Scientist: The target is the saccharopine dehydrogenase NADP-binding domain-containing protein from Vagococcus fluvialis: MKNKLLIIGGHGAVGSIILKDLIRKGIPESKIVIAGRNKEKMAAFIKKEKLAIDYLTLDIHQPVDKEVLKDIRMILMCIDQVGTEFVSELINLKIDYVDIYS

The starting antibody Fv, numbered sequentially along each chain, is: VH: EVQLVESGGGLVQPGGSLRLSCAASGLTFSNSAISWVRQAPGKGLEWVSVFDSDGDTYNADSVKGRFTISRDNSKNTLYLQMNSLRAEDTAVYYCARHTGVRPFDVWGQGTTVTVSS VL: DIQMTQSPSSLSASVGDRVTITCRASQSDYKYVNWYQQKPGKAPKLLIYADSSLQSGVPSRFSGSGSGTDFTLTISSLQPEDFAIYYCQEIDLVTDRTTFGPGTKVDIK

A model of the two together, with the target as the first chain:
Amino acid sequence: MKNKLLIIGGHGAVGSIILKDLIRKGIPESKIVIAGRNKEKMAAFIKKEKLAIDYLTLDIHQPVDKEVLKDIRMILMCIDQVGTEFVSELINLKIDYVDIYS
Amino acid sequence: EVQLVESGGGLVQPGGSLRLSCAASGLTFSNSAISWVRQAPGKGLEWVSVFDSDGDTYNADSVKGRFTISRDNSKNTLYLQMNSLRAEDTAVYYCARHTGVRPFDVWGQGTTVTVSS
Amino acid sequence: DIQMTQSPSSLSASVGDRVTITCRASQSDYKYVNWYQQKPGKAPKLLIYADSSLQSGVPSRFSGSGSGTDFTLTISSLQPEDFAIYYCQEIDLVTDRTTFGPGTKVDIK
Repeated sequence: MKNKLLIIGGHGAVGSIILKDLIRKGIPESKIVIAGRNKEKMAAFIKKEKLAIDYLTLDIHQPVDKEVLKDIRMILMCIDQVGTEFVSELINLKIDYVDIYS
Repeated sequence: EVQLVESGGGLVQPGGSLRLSCAASGLTFSNSAISWVRQAPGKGLEWVSVFDSDGDTYNADSVKGRFTISRDNSKNTLYLQMNSLRAEDTAVYYCARHTGVRPFDVWGQGTTVTVSS
Repeated sequence: DIQMTQSPSSLSASVGDRVTITCRASQSDYKYVNWYQQKPGKAPKLLIYADSSLQSGVPSRFSGSGSGTDFTLTISSLQPEDFAIYYCQEIDLVTDRTTFGPGTKVDIK
């Protein structure tokens, strides 16, 4: 079931602000996933912030495994990126995409 | 919806081998971490082994070098190969799925392994 | 390798009592504590995850609290169906490795 919000860079400076605002506005933590390259930083962020959210290990500069994204309805991009290959893959997966830097 | 079913338990002599299976439905293994957890008669829970969502495996010290966890994605089945079995390996063996911040929210019903002369 | 402890190992209580079970876990930036209930002949059932989050479908009389190394499961008003063995568990959020506490048996007084 596609019902989760993925925040790429959700443990970073910008992403964490957006994440906390979404929770304050009533988005259930069970529907939120953060993504990034560093498992230890994401796990430490989750524990430090006392969050009951998931994380995914994801490098946007690598080919996307569609099984990793199967439950994702929408992606918020909270890191500054170059190139469009990642976004092109999302169109084929019918995942909504919002980039806060562009 | 998500179900785990263990099989392959039985009676085996010390030093013998046995392979347990955990068949999954309603989940895709490529995104899931699944553990084996055992419980000796009248005793507590003991984590045994995990096949994590990144494809890495870890074993408890008590079974290191004797037990091997593996996965067949085409059959959606997890295996525990148990070699050099000892009497203290006698237990009910559960498989359990990790979710979210990693709790075991889905457990199988267990399969019984008895190691006895 | 740090072993988890639980206290008490057993207790007797009456229906309606407030029950508190404690667990000592390792200090870590990467580990959460979870709590499970197990009845005879059954697989464990998740009650509390991520230190203090209540699992869906679990009655609100169950709560989890704690930080650092000391964690507590509380049953605010014990019910007949709550007589069971309770286990704490720590899990590493990076590796998925885990350790269970030795368990606390809650019996009818």

Colleague: Every structure and outcome here is computed, with no experimental confirmation.

Scientist: With H: and L: marking the binder's heavy and light chains, and target residues unprefixed, is H:Gly100Ala + L:Ala50Tyr predicted to be the better binder?

Colleague: No, predicted far worse, so the starting design remains our reference. H:Gly100 in CDR-H3 grazes Asp54, and L:Ala50 in CDR-L2 rests against Ala52. The variant has no reliable placement on the target. Either enlargement could crowd the interface.

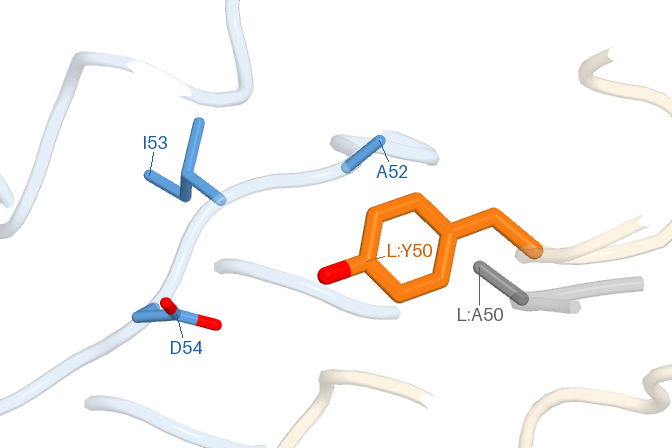
L:Ala50Tyr near Ala52, Ile53 and Asp54, with the old side chain gray, the new one orange and target residues blue. These views use one predicted model apiece and draw its polar contacts as dashes; the text counts only contacts that most of the models share.

Scientist: Does H:Thr28His + H:Val101Trp make it a weaker binder?

Colleague: Yes, much weaker in the prediction. H:Thr28 in CDR-H1 only brushes Glu67 and Lys70, while H:Val101 packs against the target loop at Ala52 and Ile53. No convincing complex emerges. Tryptophan may be too bulky there, though the histidine could contribute.

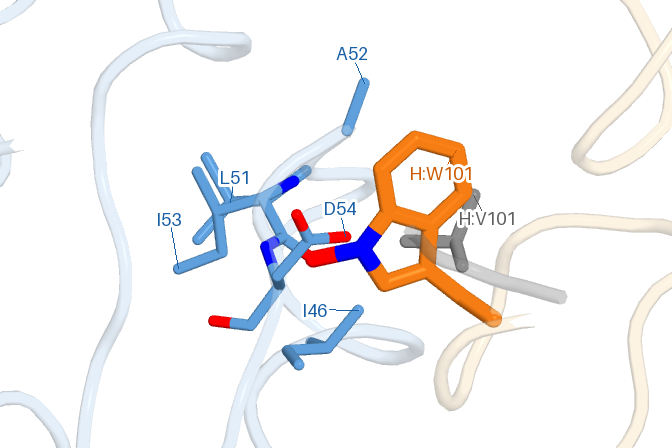
H:Val101Trp near Ala52 and Ile53.

Scientist: What happens to binding with L:Tyr30Ile + L:Tyr32Arg?

Colleague: Predicted binding deteriorates sharply. These CDR-L1 tyrosines cover a target helix: L:Tyr30 lies on Glu40 and Ala44, while L:Tyr32 lies on Ile46 and Lys47 and hydrogen-bonds to the Ile46 and Leu51 backbones. The variant's position is uncertain, plausibly because both rings go and a positive charge arrives beside Lys47.

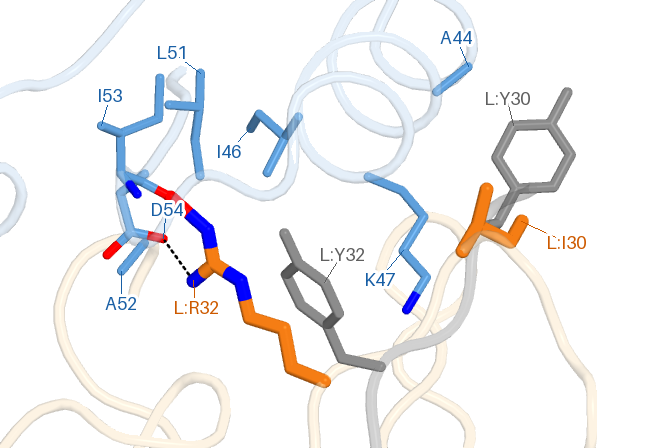
L:Tyr30Ile + L:Tyr32Arg near Ala44, Ile46, Lys47 and Leu51.

Scientist: Briefly: H:Asp52Asn + H:His98Arg and binding?

Colleague: Predicted to improve it, and this becomes the reference. H:Asn52 in CDR-H2 skims Lys39 just as the aspartate did. H:His98 in CDR-H3 had no stable partner, whereas the longer arginine hydrogen-bonds to Tyr55 on a target strand. H:Ser30 also gains a hydrogen bond to Asp65. The arginine's reach is a plausible cause, but it isn't tested alone.

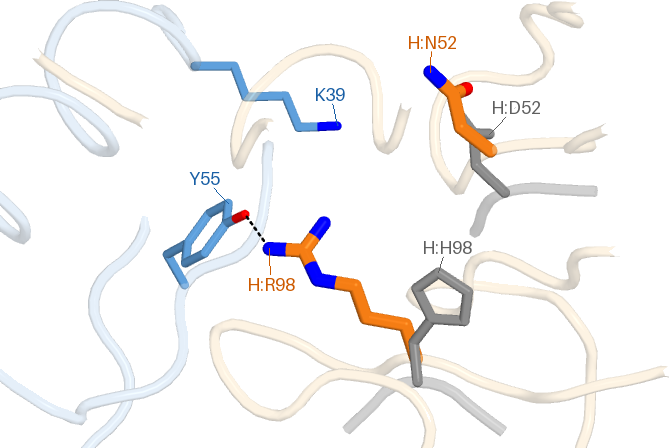
H:Asp52Asn + H:His98Arg with Lys39 and Tyr55.

Scientist: Can I order H:Thr28Gln + L:Val94Phe + L:Asp96Ser without worrying about losing binding?

Colleague: No, expect a steep drop. In the reference, H:Thr28 leans on Glu67. In CDR-L3, L:Val94 packs against Glu40 and hydrogen-bonds through its backbone to Lys39, which also forms a salt bridge with L:Asp96. The variant finds no dependable fit. Serine cannot supply that charge, and phenylalanine may crowd the helix.

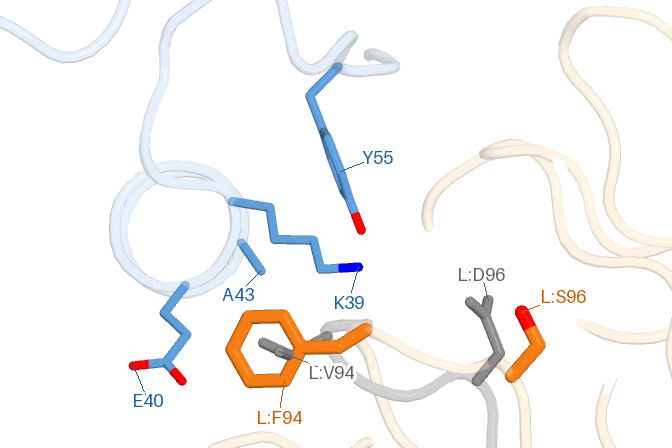
L:Val94Phe + L:Asp96Ser near Lys39 and Glu40.

Scientist: Is H:Ser30Thr + H:Val101Ile + L:Tyr49Val predicted to bind better?

Colleague: No, predicted far worse. H:Thr30 loses the serine's hydrogen bond to Asp65. H:Ile101 sits against Asp54, leaving the valine's place on Ala52, Ile53 and Tyr55. The framework residue L:Tyr49 grazed Ala52, and its replacement makes no lasting contact. The binder seems to shift, with no single substitution clearly responsible.

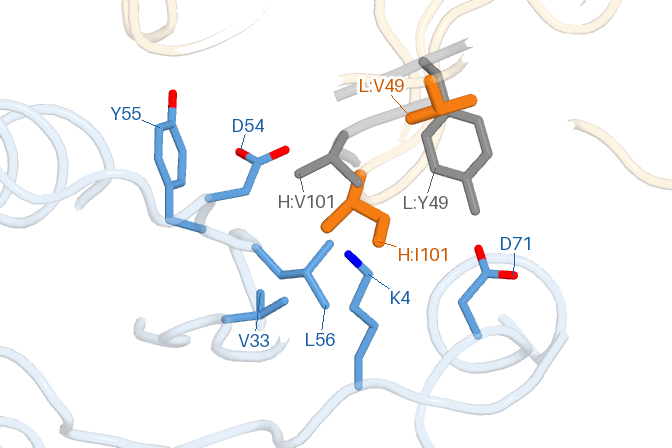
H:Val101Ile + L:Tyr49Val near Asp54 and Tyr55, with the old binder overlaid on the new pose.

Scientist: Does H:Arg102Gly + L:Asp29Ser weaken binding?

Colleague: Yes, greatly, by the prediction, and no trustworthy complex forms. H:Arg102 now only brushes the target's Ser30, and L:Asp29 in CDR-L1 skims Ala43, Ala44 and Lys47. Such faint contacts don't explain the loss, though glycine might loosen CDR-H3.

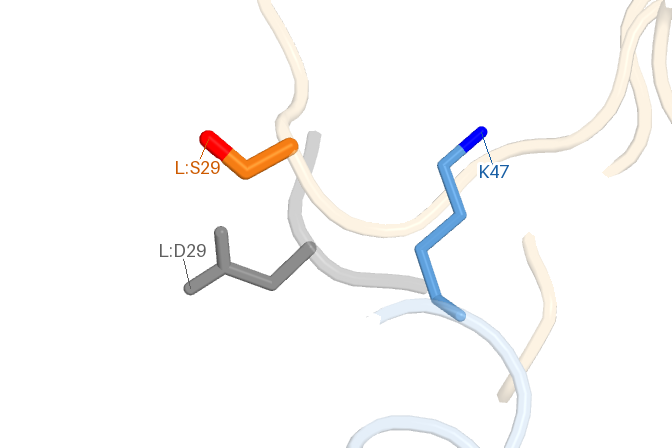
L:Asp29Ser near Lys47.

Scientist: What happens when the binder carries H:Thr28Tyr + H:Gly100Leu + L:Ala50Glu?

Colleague: Modelled binding falls steeply. The original residues lie by Glu67, by Asp54 and Tyr55, and on Ala52, respectively. The variant cannot be placed with confidence. All three side chains grow, so crowding is again plausible.

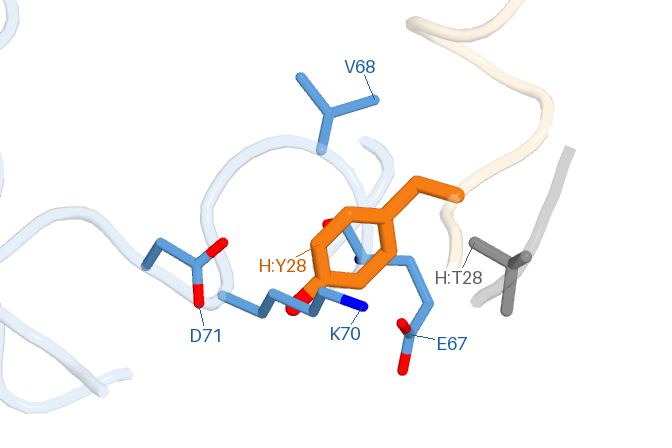
H:Thr28Tyr near Glu67 and Val68, with the variant overlaid on the reference pose.

Scientist: Briefly: L:Ile91Leu and binding?

Colleague: Predicted to improve it, so it is carried forward. Neither side chain at this CDR-L3 position touches the target consistently, so contacts don't explain the gain. Leucine's different branching might help the loop settle.

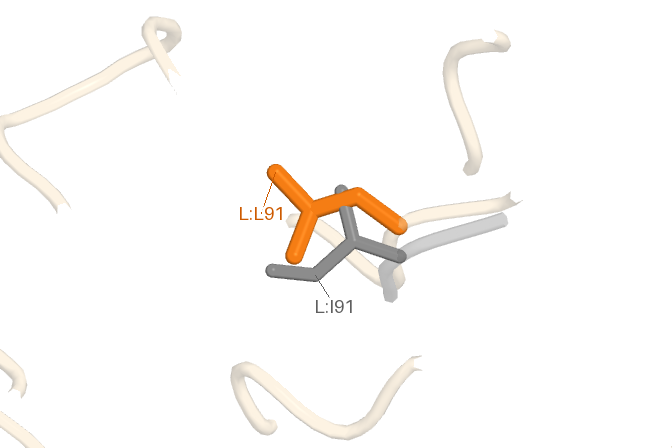
L:Ile91Leu, with no target residue close enough to draw.

Scientist: Can I order H:Asn31Tyr + H:Val101Ile + L:Ser53Tyr without risking binding?

Colleague: Yes, predicted binding improves, making this the reference. H:Tyr31 in CDR-H1 trades the asparagine's hydrogen bond to the Glu67 backbone for packing on Val68. H:Ile101 keeps the valine's contacts with Ala52 and Ile53 and its backbone hydrogen bond to Asp54, so isoleucine can fit here.

L:Ser53 in CDR-L2 hardly reached Ala52. The tyrosine covers Ala52 and Glu29 and hydrogen-bonds to Glu29 and the Lys50 backbone, although L:Ala50 loses its contact with Ala52. A ring with a polar tip seems suited to that mixed surface, but this step cannot apportion the credit.

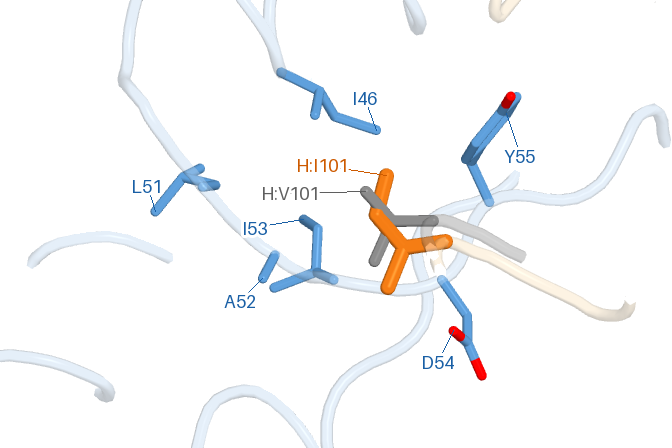
H:Val101Ile with Ala52, Ile53 and Asp54.

Scientist: Is H:Arg98Trp + L:Tyr53Leu predicted to be the better binder?

Colleague: No, predicted far worse. H:Trp98 loses the hydrogen bond to Tyr55 and finds no steady replacement. L:Leu53 retains only the packing on Ala52. H:Ser30 gains contact with Glu67, but H:Ile101 leaves Ile53 and L:Tyr32 loses its bond to the Leu51 backbone.

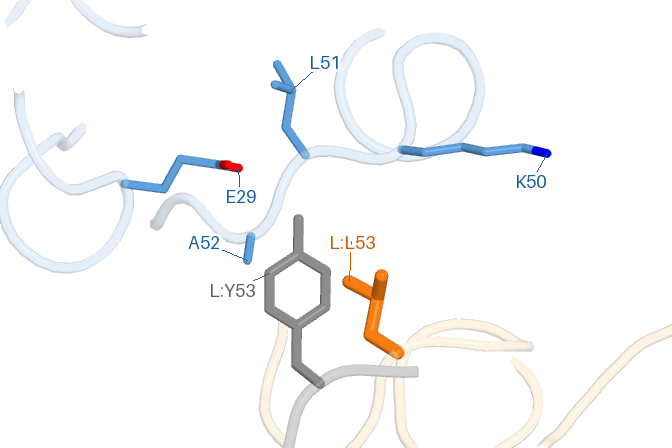
L:Tyr53Leu near Glu29, Lys50 and Ala52.

Scientist: Does L:Asp29His make it a weaker binder?

Colleague: No, predicted binding is about unchanged, and the reference stays. Histidine skims Ala43, Ala44 and Lys47 as aspartate does, suggesting that the negative charge matters little here.

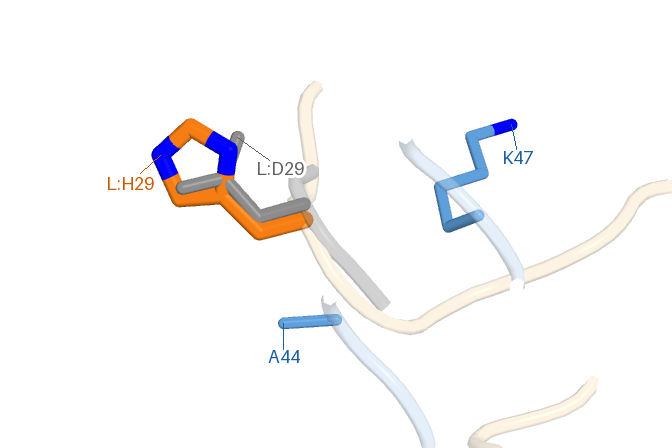
L:Asp29His near Ala44 and Lys47.

Scientist: What happens with L:Tyr53Leu alone?

Colleague: Predicted binding deteriorates badly. Leucine still touches Ala52, but loses the packing on Glu29 and, lacking a hydroxyl, the hydrogen bonds to Glu29 and the Lys50 backbone. Hydrophobic contact alone apparently isn't enough. This substitution could account for the earlier paired loss, leaving the effect of H:Arg98Trp unresolved.

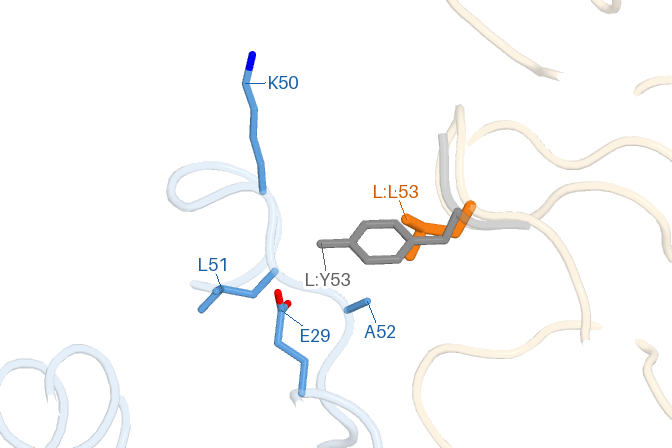
L:Tyr53Leu with Glu29, Lys50, Leu51 and Ala52.

Scientist: Briefly: L:Asp29Ala + L:Asp96Tyr and binding?

Colleague: Predicted to impair it severely. L:Ala29 stays peripheral, by Ala44 and Lys47. L:Tyr96 gives up the Lys39 salt bridge and merely brushes Tyr55. H:Asp56 picks up a bridge to Lys39 and H:Tyr31 meets Asp71, but H:Asp54 stops packing on Lys39, H:Arg98 releases Tyr55 and H:Ile101 leaves Ile53. Since L:Asp29 tolerated histidine, losing L:Asp96 is the likelier cause.

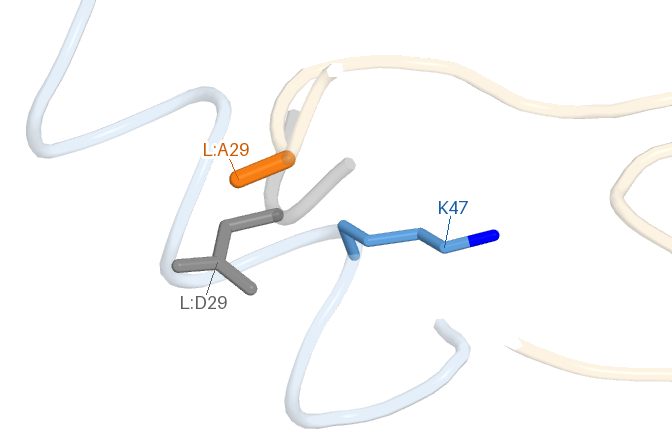
L:Asp29Ala near Lys47.

Scientist: Can I order H:Gly100Pro without worrying about binding?

Colleague: No, a large drop is predicted. Glycine lies lightly beside Asp54 and Tyr55. Proline packs on Tyr55, but L:Leu93 loses its own packing there. Every replacement of this glycine fares badly, though only this one is isolated, suggesting a need for its small size or backbone freedom.

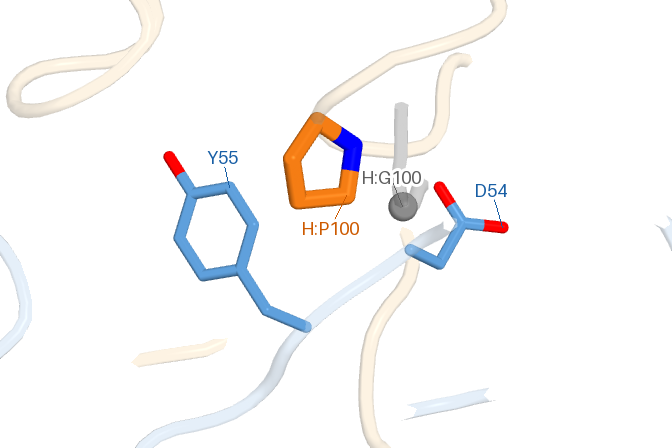
H:Gly100Pro near Asp54 and Tyr55.

Scientist: Is H:Ile101Gln + L:Tyr30Trp predicted to bind better?

Colleague: No, predicted worse. H:Gln101 keeps the isoleucine's contacts and adds a hydrogen bond to the Ile53 backbone. L:Trp30 extends the tyrosine's packing from Ala43 to Glu40 and Ala44. H:Ser30 also meets Glu67, and L:Val94 packs on Lys39. Yet H:Arg98 loses its bond to Tyr55, and the packing of H:Asp54 on Lys39 and L:Leu93 on Ala43 disappears. The local gains apparently don't repay those losses.

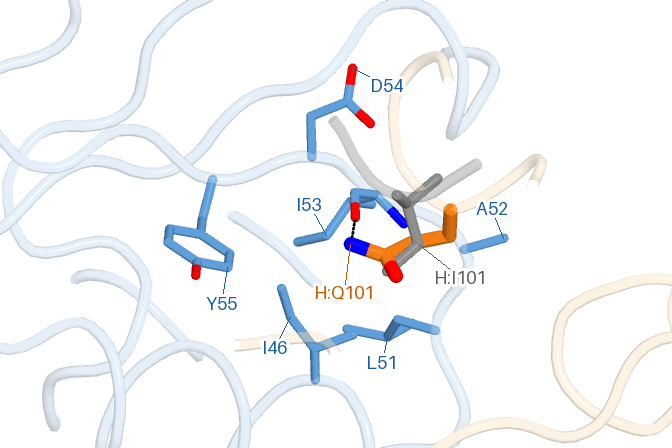
H:Ile101Gln with Ala52, Ile53 and Asp54.

Scientist: Does L:Tyr32Lys + L:Val94Ala weaken binding?

Colleague: Yes, heavily in the prediction, with no credible complex. Lysine replaces the ring that lies on Ile46 and Lys47 and bonds to the Ile46 and Leu51 backbones, while alanine trims the side chain against Glu40. Like arginine earlier, lysine may be repelled by Lys47, but neither is tested alone.

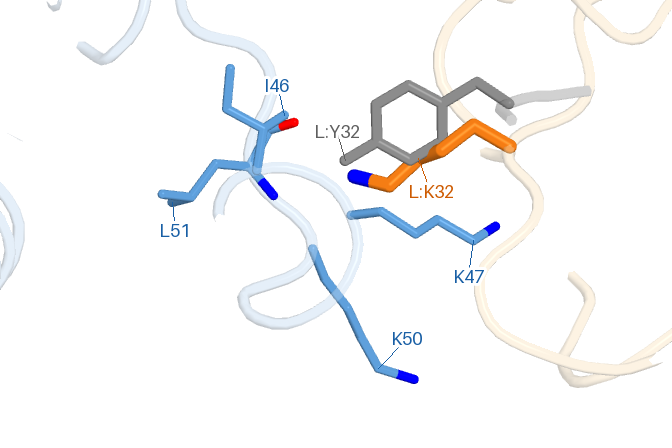
L:Tyr32Lys near Ile46, Lys47 and Leu51, with the variant overlaid on the reference pose.

Scientist: Which design is best overall?

Colleague: The one carrying H:Asn31Tyr + H:Asp52Asn + H:His98Arg + H:Val101Ile + L:Ser53Tyr + L:Ile91Leu. It has a confidently modelled interface and is predicted to bind far better than the start: VH: EVQLVESGGGLVQPGGSLRLSCAASGLTFSYSAISWVRQAPGKGLEWVSVFNSDGDTYNADSVKGRFTISRDNSKNTLYLQMNSLRAEDTAVYYCARRTGIRPFDVWGQGTTVTVSS VL: DIQMTQSPSSLSASVGDRVTITCRASQSDYKYVNWYQQKPGKAPKLLIYADSYLQSGVPSRFSGSGSGTDFTLTISSLQPEDFAIYYCQELDLVTDRTTFGPGTKVDIK

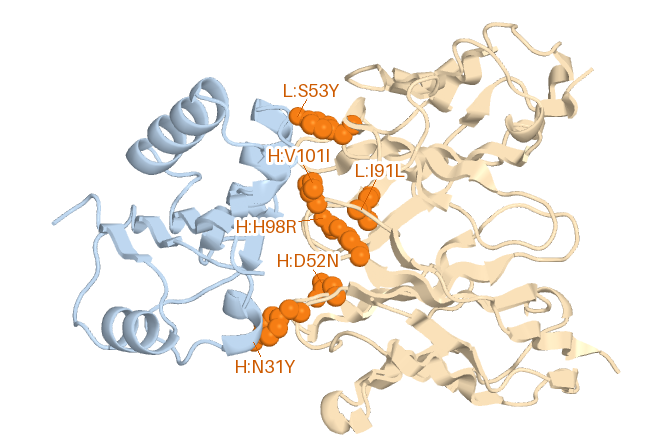
The final complex, target pale blue and binder pale orange, with side chains that differ from the start as orange spheres.

Scientist: What does this target want from a binder?

Colleague: The predictions favor tyrosines that both pack and hydrogen-bond: L:Tyr53 at Glu29, Lys50 and Ala52, the best-supported case, and L:Tyr32 at Ile46, Lys47 and Leu51. They favor acids facing the helix lysines, with H:Asp54 and L:Asp96 at Lys39 and L:Asp51 at Lys47.

Medium hydrophobic side chains suit H:Ile101 on Ala52 and Ile53, L:Leu93 on Ala43 and Tyr55, and L:Val94 on Glu40. H:Arg98 supplies a long donor to Tyr55, while H:Tyr31 and L:Tyr30 cover Val68 and Ala43. Away from the target, leucine is preferred to isoleucine at L:91.

The predictions argue against replacing H:Gly100 or L:Tyr53. More tentatively, since the evidence comes from combined substitutions, they disfavor a positive charge at L:32, losing the acid at L:96, and large side chains at L:50 or H:101.